Q: The target is bacterial small ribosomal subunit protein uS15: MLTQKAKEKVIEQHKIHETDSGSSEVQVALLSEEILRLISHLKKHPKDFSSKRGLLRQVAKRRTLLAYLKHESPKRYVALAKKLGIKAA

The starting antibody Fv, numbered sequentially along each chain, is: VH: EVKLVESGGGLVAPGGSLKLSCAASGFTFSSSLFSWVRQTPEKRLEWVAYIGKSSSDTYYPDTVKGRFTISRDNAKNTLYLQMSSLKSEDTAIYYCIRYYQVDTYWGQGTTLTVSS VL: DVLMTQTPLSLPVSLGDQASISCRSSQTLSLLKGLTYLEWYLQKPGQSPKLLIYRASNRISGVPDRFSGSGSGTDFTLKISRVEAEDLGVYYCFQSKNDTETFGGGTKLEIK

The predicted pose of the binder on its target:
């Protein structure tokens, strides 16, 4: 789980306007950070099936948000994918 | 134009206290995230405090935890660093930093000297 | 805490040379491609530090393309393809992976 400092820094780096705390960009960025932490956790604790289910849920949620953003704004989608190092297709 | 101006540095005896200020302008202060970073006489950079949008969202390295307190006054657009139990190793130029997207903005610094 | 080790401490160059500065971290800073908690700062004489490179390889707006960052995991490099007088100063790598932030010890880029 991210600390408040980590969350706010992720939000700052991905917000699309000064007060943005909930855009697709911000939500995808927060999910991406949590996904990486769960992957790292599961490398150390591979039998934590509760965390594995949580990981799969977050990956599915991120895919849905990315699909939504791609449909609503292809330019923003491409920019976000570049920032996060995920393929833009 | 973004401006960050530190003040309040000076000469303090070991064990003493001092409060630094950082006056900010040119951006929305209340929605901004800040840190203090110091530069020692040996030119090393050390992060010493962070404050989020909430005044209670503060973080410190172990070297200053319990001695330094970062705070903000959103009505005055001013960031503070209260320092106590000062040691000679706290001698440094202190910079206030604003985080903006992926970038950082630094003031010009204010110098603290801790010497008998 | 994440320890950051820079080499060399001093890097004398002639104008127009390529310069290469190394930074090593005690823990991996790379969790995924595009999510690497490594930055490079330059402090020119008499100035405050200024961010050049974020996420190991991305230039801040206005930074010339002769600056390039690379590396992953624990090993990172900043290269300057053709050093100009305005590039002189002290370079610092910086990590922000955890809530504790740390700088490298610095590399002074100076005229030979």

A: All structures and outcomes here are computed predictions, with no experimental check.

Q: What happens in the first round, with heavy D57N and light L32N?

A: The pair is predicted to strengthen binding and becomes the running best. Heavy Asp57 in CDR-H2 holds a negative charge close to target Glu8. Neutral Asn57 hydrogen-bonds to that glutamate while still resting against target Gln4, and heavy Tyr50 also gains a bond to Glu8. Light Asn32 meets target Leu36, as the leucine does. Relief of repulsion is a plausible cause, though neither substitution is tested alone.

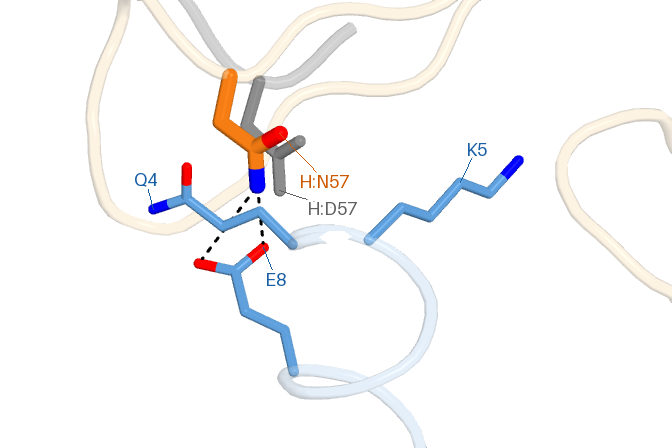
Heavy D57N is shown with target Gln4, Lys5 and Glu8, with the old side chain gray, the new one orange and target residues blue. These views use one predicted model apiece and draw its polar contacts as dashes; some don't hold up in repeat predictions, and the text doesn't count them.

Q: What about heavy K53R and Y100R with light L31F?

A: Predicted affinity decreases sharply. Heavy Arg53 forms salt bridges with target Glu8 and Glu12, and heavy Arg100 with target Glu12 and Glu18, but both approach the positive target Lys15. Light Phe31 lacks the leucine's contact with target Arg37, and hydrogen bonds from light Tyr37 to Arg37 and from the heavy Gln101 backbone to Glu12 disappear. The new bridges apparently cannot offset these costs.

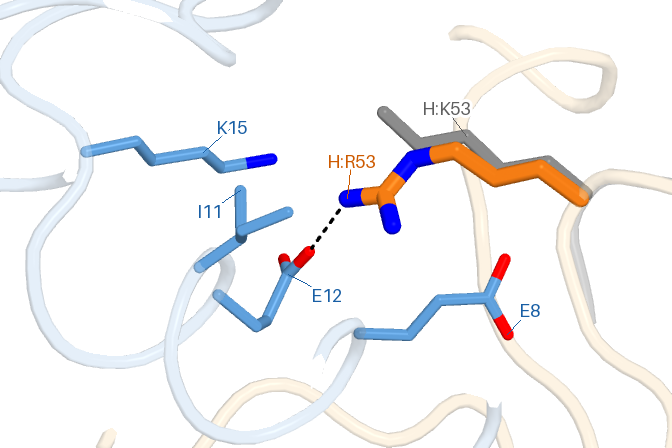
Heavy K53R is shown with target Glu8, Ile11, Glu12 and Lys15.

Q: How do light L35P, R55K and E101D fare?

A: They are inferior by the score. Light Asp101 retains the salt bridges to target Lys5 and Lys9, but light Pro35 only grazes target Leu36, where the leucine sits snugly. Heavy Tyr99 also loses its packing against Lys9, and light Tyr37 its bond to target Arg37, so a looser fit may be responsible.

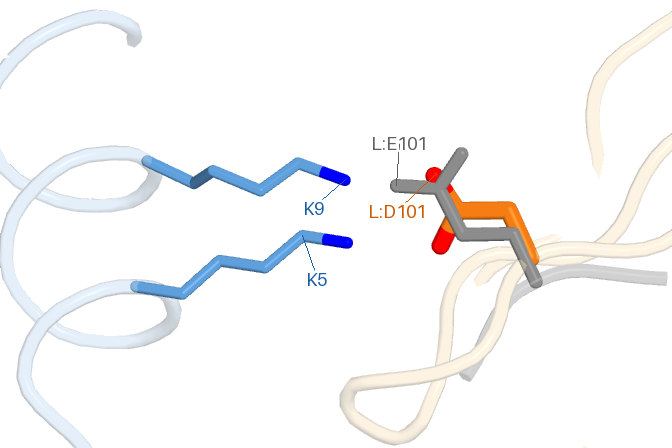
Light E101D is shown with target Lys5 and Lys9.

Q: And light N32E with S96A?

A: This round is predicted to weaken binding. Light Glu32 leaves target Leu36 for target Ile39 and Lys43, forming a salt bridge with the lysine. Light residue 96 stays at the fringe of target Lys9. The contacts offer no clear explanation.

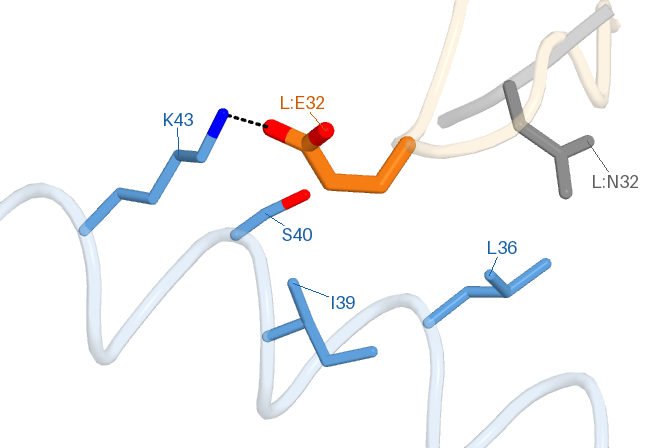
Light N32E is shown with target Leu36, Ile39, Ser40 and Lys43.

Q: What do heavy F27Y and S54Y do?

A: Predicted affinity is about level, so the running best stays. Neither ring at heavy position 27 engages the target steadily, and heavy Tyr54 only brushes target Gln4 and Glu8, adding little over serine.

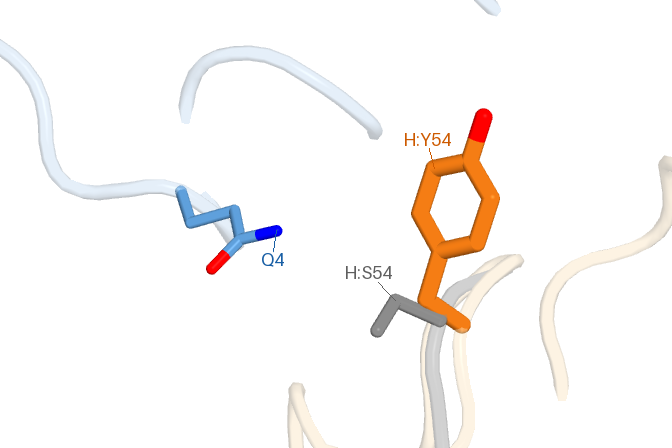
Heavy S54Y is shown with target Gln4.

Q: What follows from heavy G52T and Y99W with light L31I?

A: They are predicted to diminish binding greatly. Heavy Thr52 adds a side chain against target Gln4 and Glu8, while heavy Asn57 loses its bond to Glu8, perhaps through crowding. Heavy Trp99 meets target Lys9 less closely than tyrosine does. Target Arg37 loses both its packing with light residue 31 and its bond to light Tyr37. Any of the substitutions could contribute.

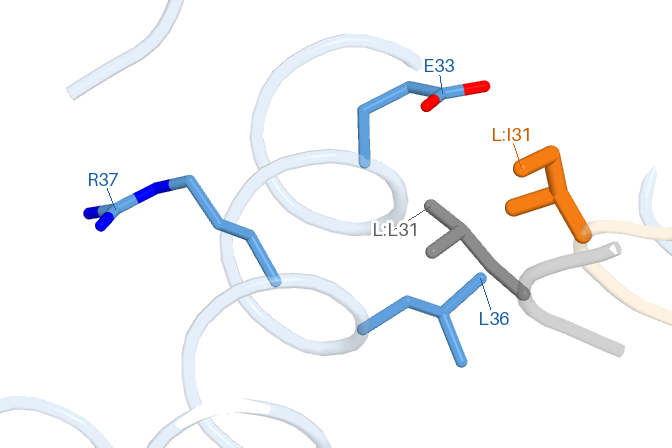
Light L31I is shown with target Glu33, Leu36 and Arg37.

Q: And heavy F27H alone?

A: It is roughly equal by the score and is not kept. Heavy His27 just reaches target Glu18, suggesting that this CDR-H1 position is too peripheral to matter much.

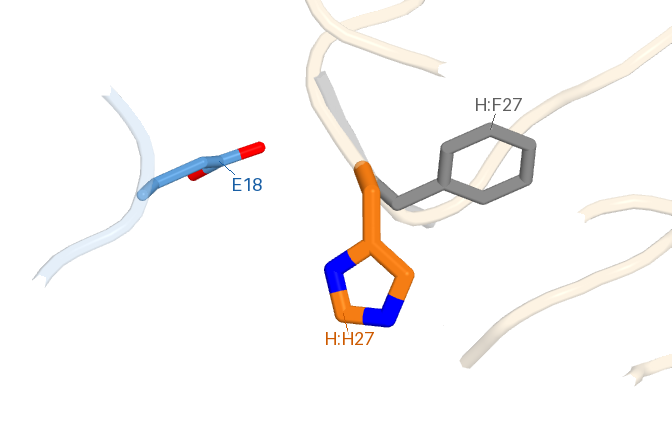
Heavy F27H is shown with target Glu18.

Q: How about heavy L33N, Y59T and Q101H?

A: Predicted affinity hardly moves, and the running best stands. Heavy Asn33 loosens contact with target Glu8 and Glu12, as heavy Thr59 does with target Lys5. Heavy His101 keeps its backbone bond to Glu12, adds a bond to that residue's backbone and leans on target Lys15. Gains and losses may cancel.

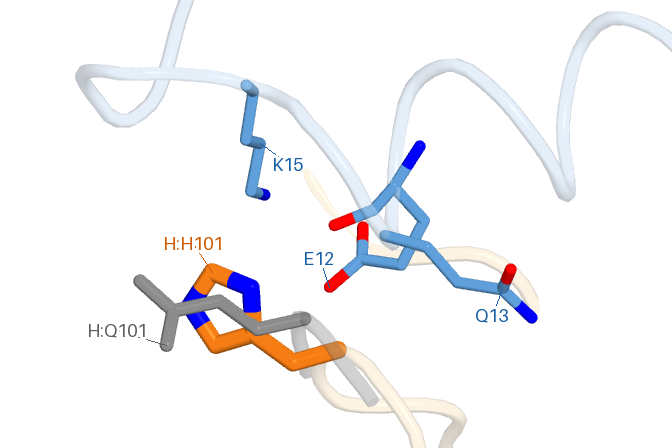
Heavy Q101H is shown with target Glu12, Gln13 and Lys15.

Q: What comes of heavy N57A and R98P with light Y37P?

A: The design is far inferior by the score. It cannot be placed reliably on the target, so its contacts are unknown. The substitutions remove the side chains through which heavy Asn57 bonds to target Glu8 and light Tyr37 to target Glu33 and Arg37. The prolines may also distort their loops.

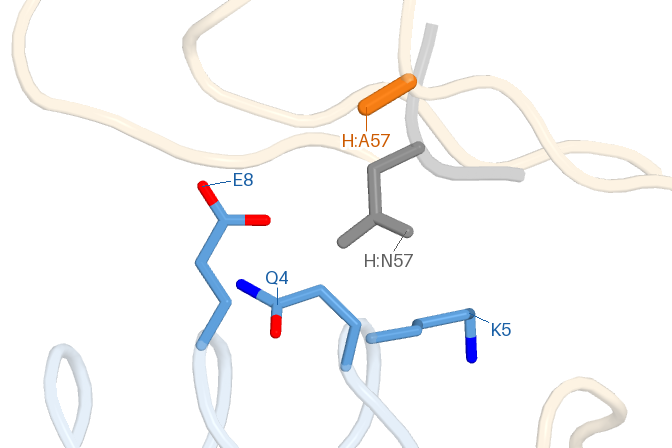
Heavy N57A is shown with target Gln4, Lys5 and Glu8.

Q: And heavy Y100R with light N98G and D99I?

A: Predicted affinity decreases steeply, again without a dependable binding geometry. Light Asp99 in CDR-L3 hydrogen-bonds to target Thr3 and, through its backbone, to target Lys5, so a nonpolar isoleucine may suit this spot poorly. Heavy Y100R also appears in an earlier large decline, but its own effect is not isolated.

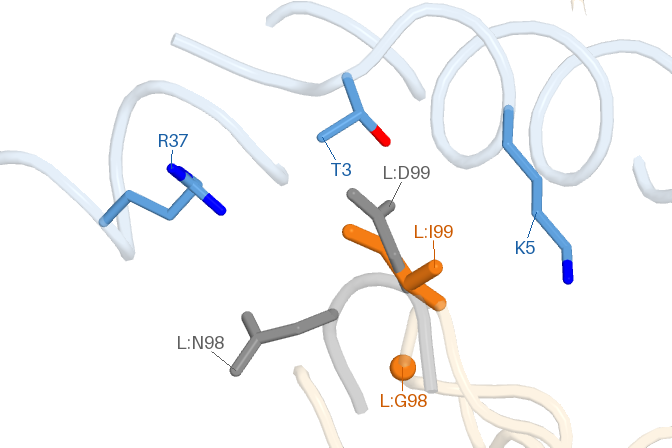
Light D99I and N98G are shown with target Thr3, Lys5 and Arg37.

Q: What about heavy S54F with light S96T?

A: The pair is predicted to diminish binding. Heavy Phe54 finds no steady partner, whereas serine skims target Glu8, and light Thr96 remains marginal to target Lys9. Such small contact changes leave the decline unexplained.

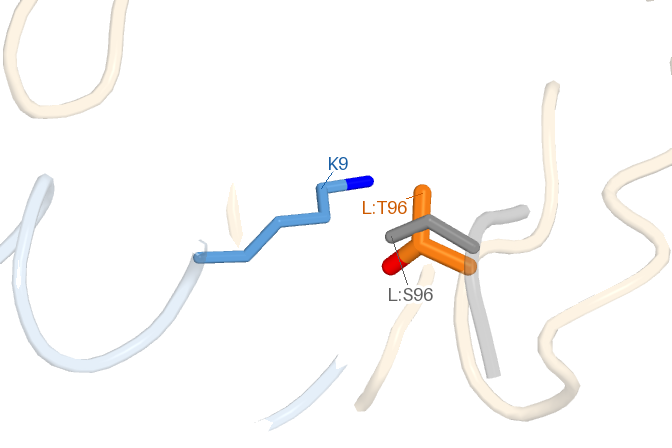
Light S96T is shown with target Lys9.

Q: How do heavy T28I, Q101G and V102T compare?

A: Predicted binding is essentially unchanged, and none is kept. Heavy Ile28 replaces a hydrogen bond to target Glu18 with packing, and heavy Thr102, shaped like valine, still lies against target Gln13. Heavy Gly101 preserves the bond to target Glu12, which uses the binder's backbone and needs no side chain.

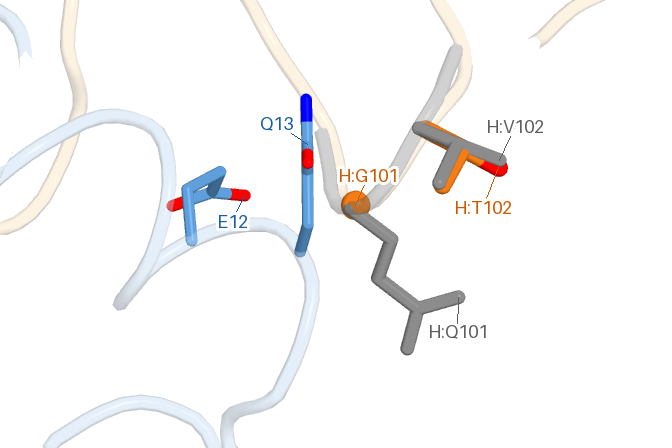
Heavy Q101G and V102T are shown with target Glu12 and Gln13.

Q: What happens with heavy S31E, Y59V and V102S?

A: Predicted affinity increases, and all three join the running best. The longer heavy Glu31 settles against target Glu18 and Thr19, where serine makes only glancing contact. Heavy Val59 still meets target Lys5, while heavy Ser102 largely releases target Gln13. The added CDR-H1 packing may help despite bringing two acids together, but the credit cannot be divided.

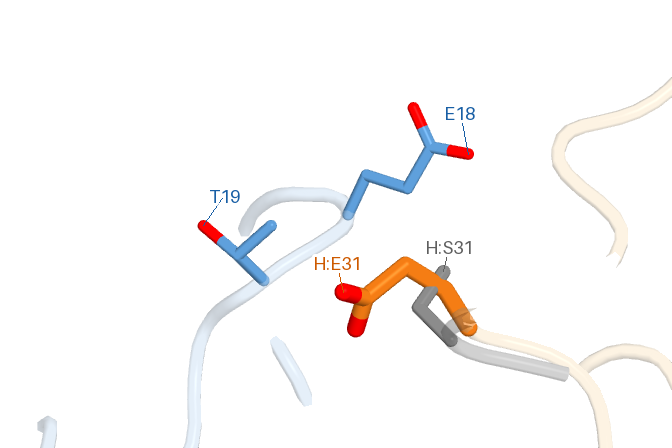
Heavy S31E is shown with target Glu18 and Thr19.

Q: And light G34E?

A: This substitution is predicted to boost binding and is carried forward. Light Gly34 has no lasting target contact, whereas Glu34 lies against target Lys83, Leu84 and Gly85 at a helix end. Light Leu35 shifts from target Leu36 to Leu84, and light Leu31 picks up target Glu33. The broader CDR-L1 footprint probably explains the gain, since no new salt bridge appears.

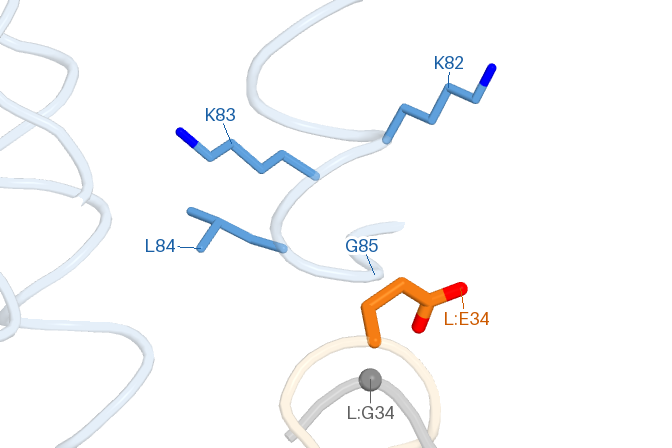
Light G34E is shown with target Lys82, Lys83, Leu84 and Gly85.

Q: What does heavy Q101K do?

A: It is inferior to the running best by the score. The backbone bond to target Glu12 survives, but light Glu34 loses contact with target Lys83. Since histidine and glycine pass here in combined rounds, the trouble may be positive charge near target Lys15, though the contacts do not establish that.

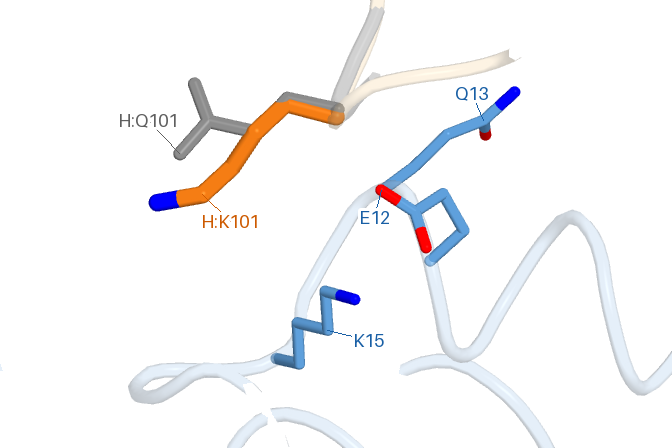
Heavy Q101K is shown with target Glu12, Gln13 and Lys15.

Q: How about light L35H?

A: Predicted affinity holds about steady, so leucine stays. Light His35 spans target Leu36 and Leu84, and light Asn98 gains a bond to target Arg37. However, light Asn32 loses its bond to the Leu84 backbone and some packing elsewhere goes, which suggests an even trade.

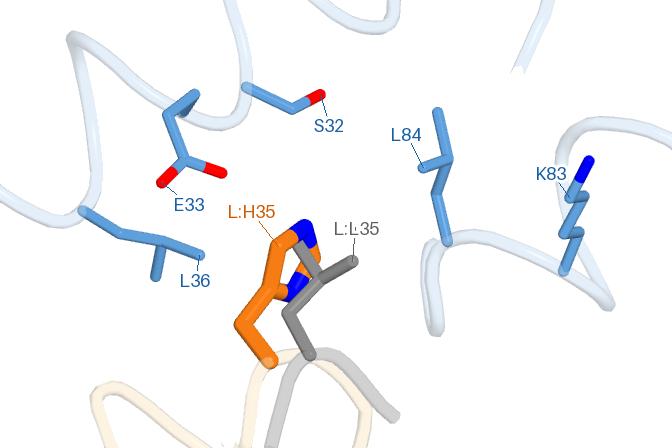
Light L35H is shown with target Ser32, Glu33, Leu36, Lys83 and Leu84.

Q: And heavy L33W?

A: It is predicted to weaken binding severely. Heavy Leu33 nestles against target Glu8, Lys9 and Glu12. With tryptophan, the antibody docks differently, and this residue meets target His45, Lys47 and Asp48 instead. The bulky ring probably cannot fit against the original helix.

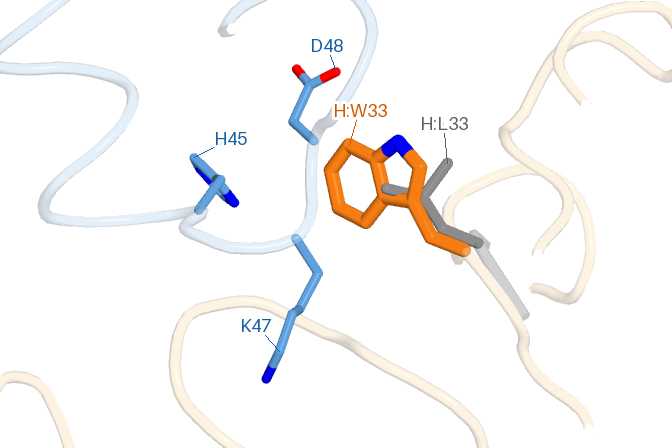
Heavy L33W is shown with target His45, Lys47 and Asp48, with the old binder laid onto the new pose.

Q: Which design is best overall?

A: It carries heavy S31E, D57N, Y59V and V102S with light L32N and G34E. It is far superior to the start by the score, and its interface is confidently predicted.

Its sequence is: VH: EVKLVESGGGLVAPGGSLKLSCAASGFTFSESLFSWVRQTPEKRLEWVAYIGKSSSNTVYPDTVKGRFTISRDNAKNTLYLQMSSLKSEDTAIYYCIRYYQSDTYWGQGTTLTVSS VL: DVLMTQTPLSLPVSLGDQASISCRSSQTLSLNKELTYLEWYLQKPGQSPKLLIYRASNRISGVPDRFSGSGSGTDFTLKISRVEAEDLGVYYCFQSKNDTETFGGGTKLEIK

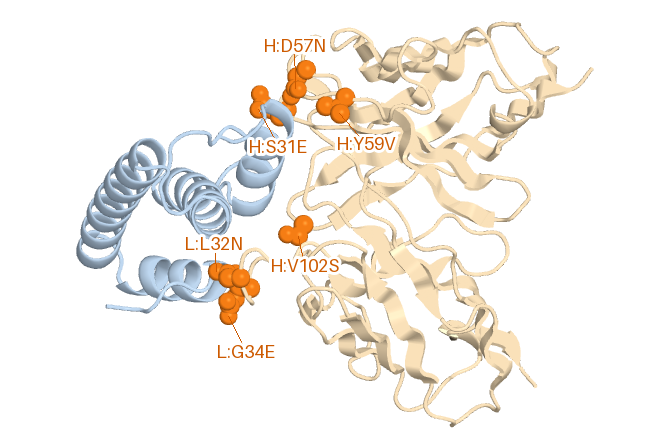
The final complex shows the target in pale blue, the binder in pale orange and side chains that differ from the start as orange spheres.

Q: What does this target want from a binder?

A: Around the target's first helix, the predictions favor neutral hydrogen-bond donors, heavy Asn57 and Tyr50, facing target Glu8. They favor an acid at light 101 for target Lys5 and Lys9, and light Asp99 beside target Thr3. Heavy Leu33, Val59 and Tyr99 supply packing, heavy 101 contributes its backbone, and heavy Thr28 and Glu31 cover the loop at target Glu18.

In CDR-L1, they favor nonpolar light Leu31 against target Leu36 and Arg37, light Tyr37 bonding to target Glu33, and a side chain with glutamate's reach at light 34.

They argue most directly against tryptophan at heavy 33 and lysine at heavy 101. Combined rounds add caution about loop prolines and arginines near target Lys15, and show that extra salt bridges need not raise predicted affinity when existing contacts are lost.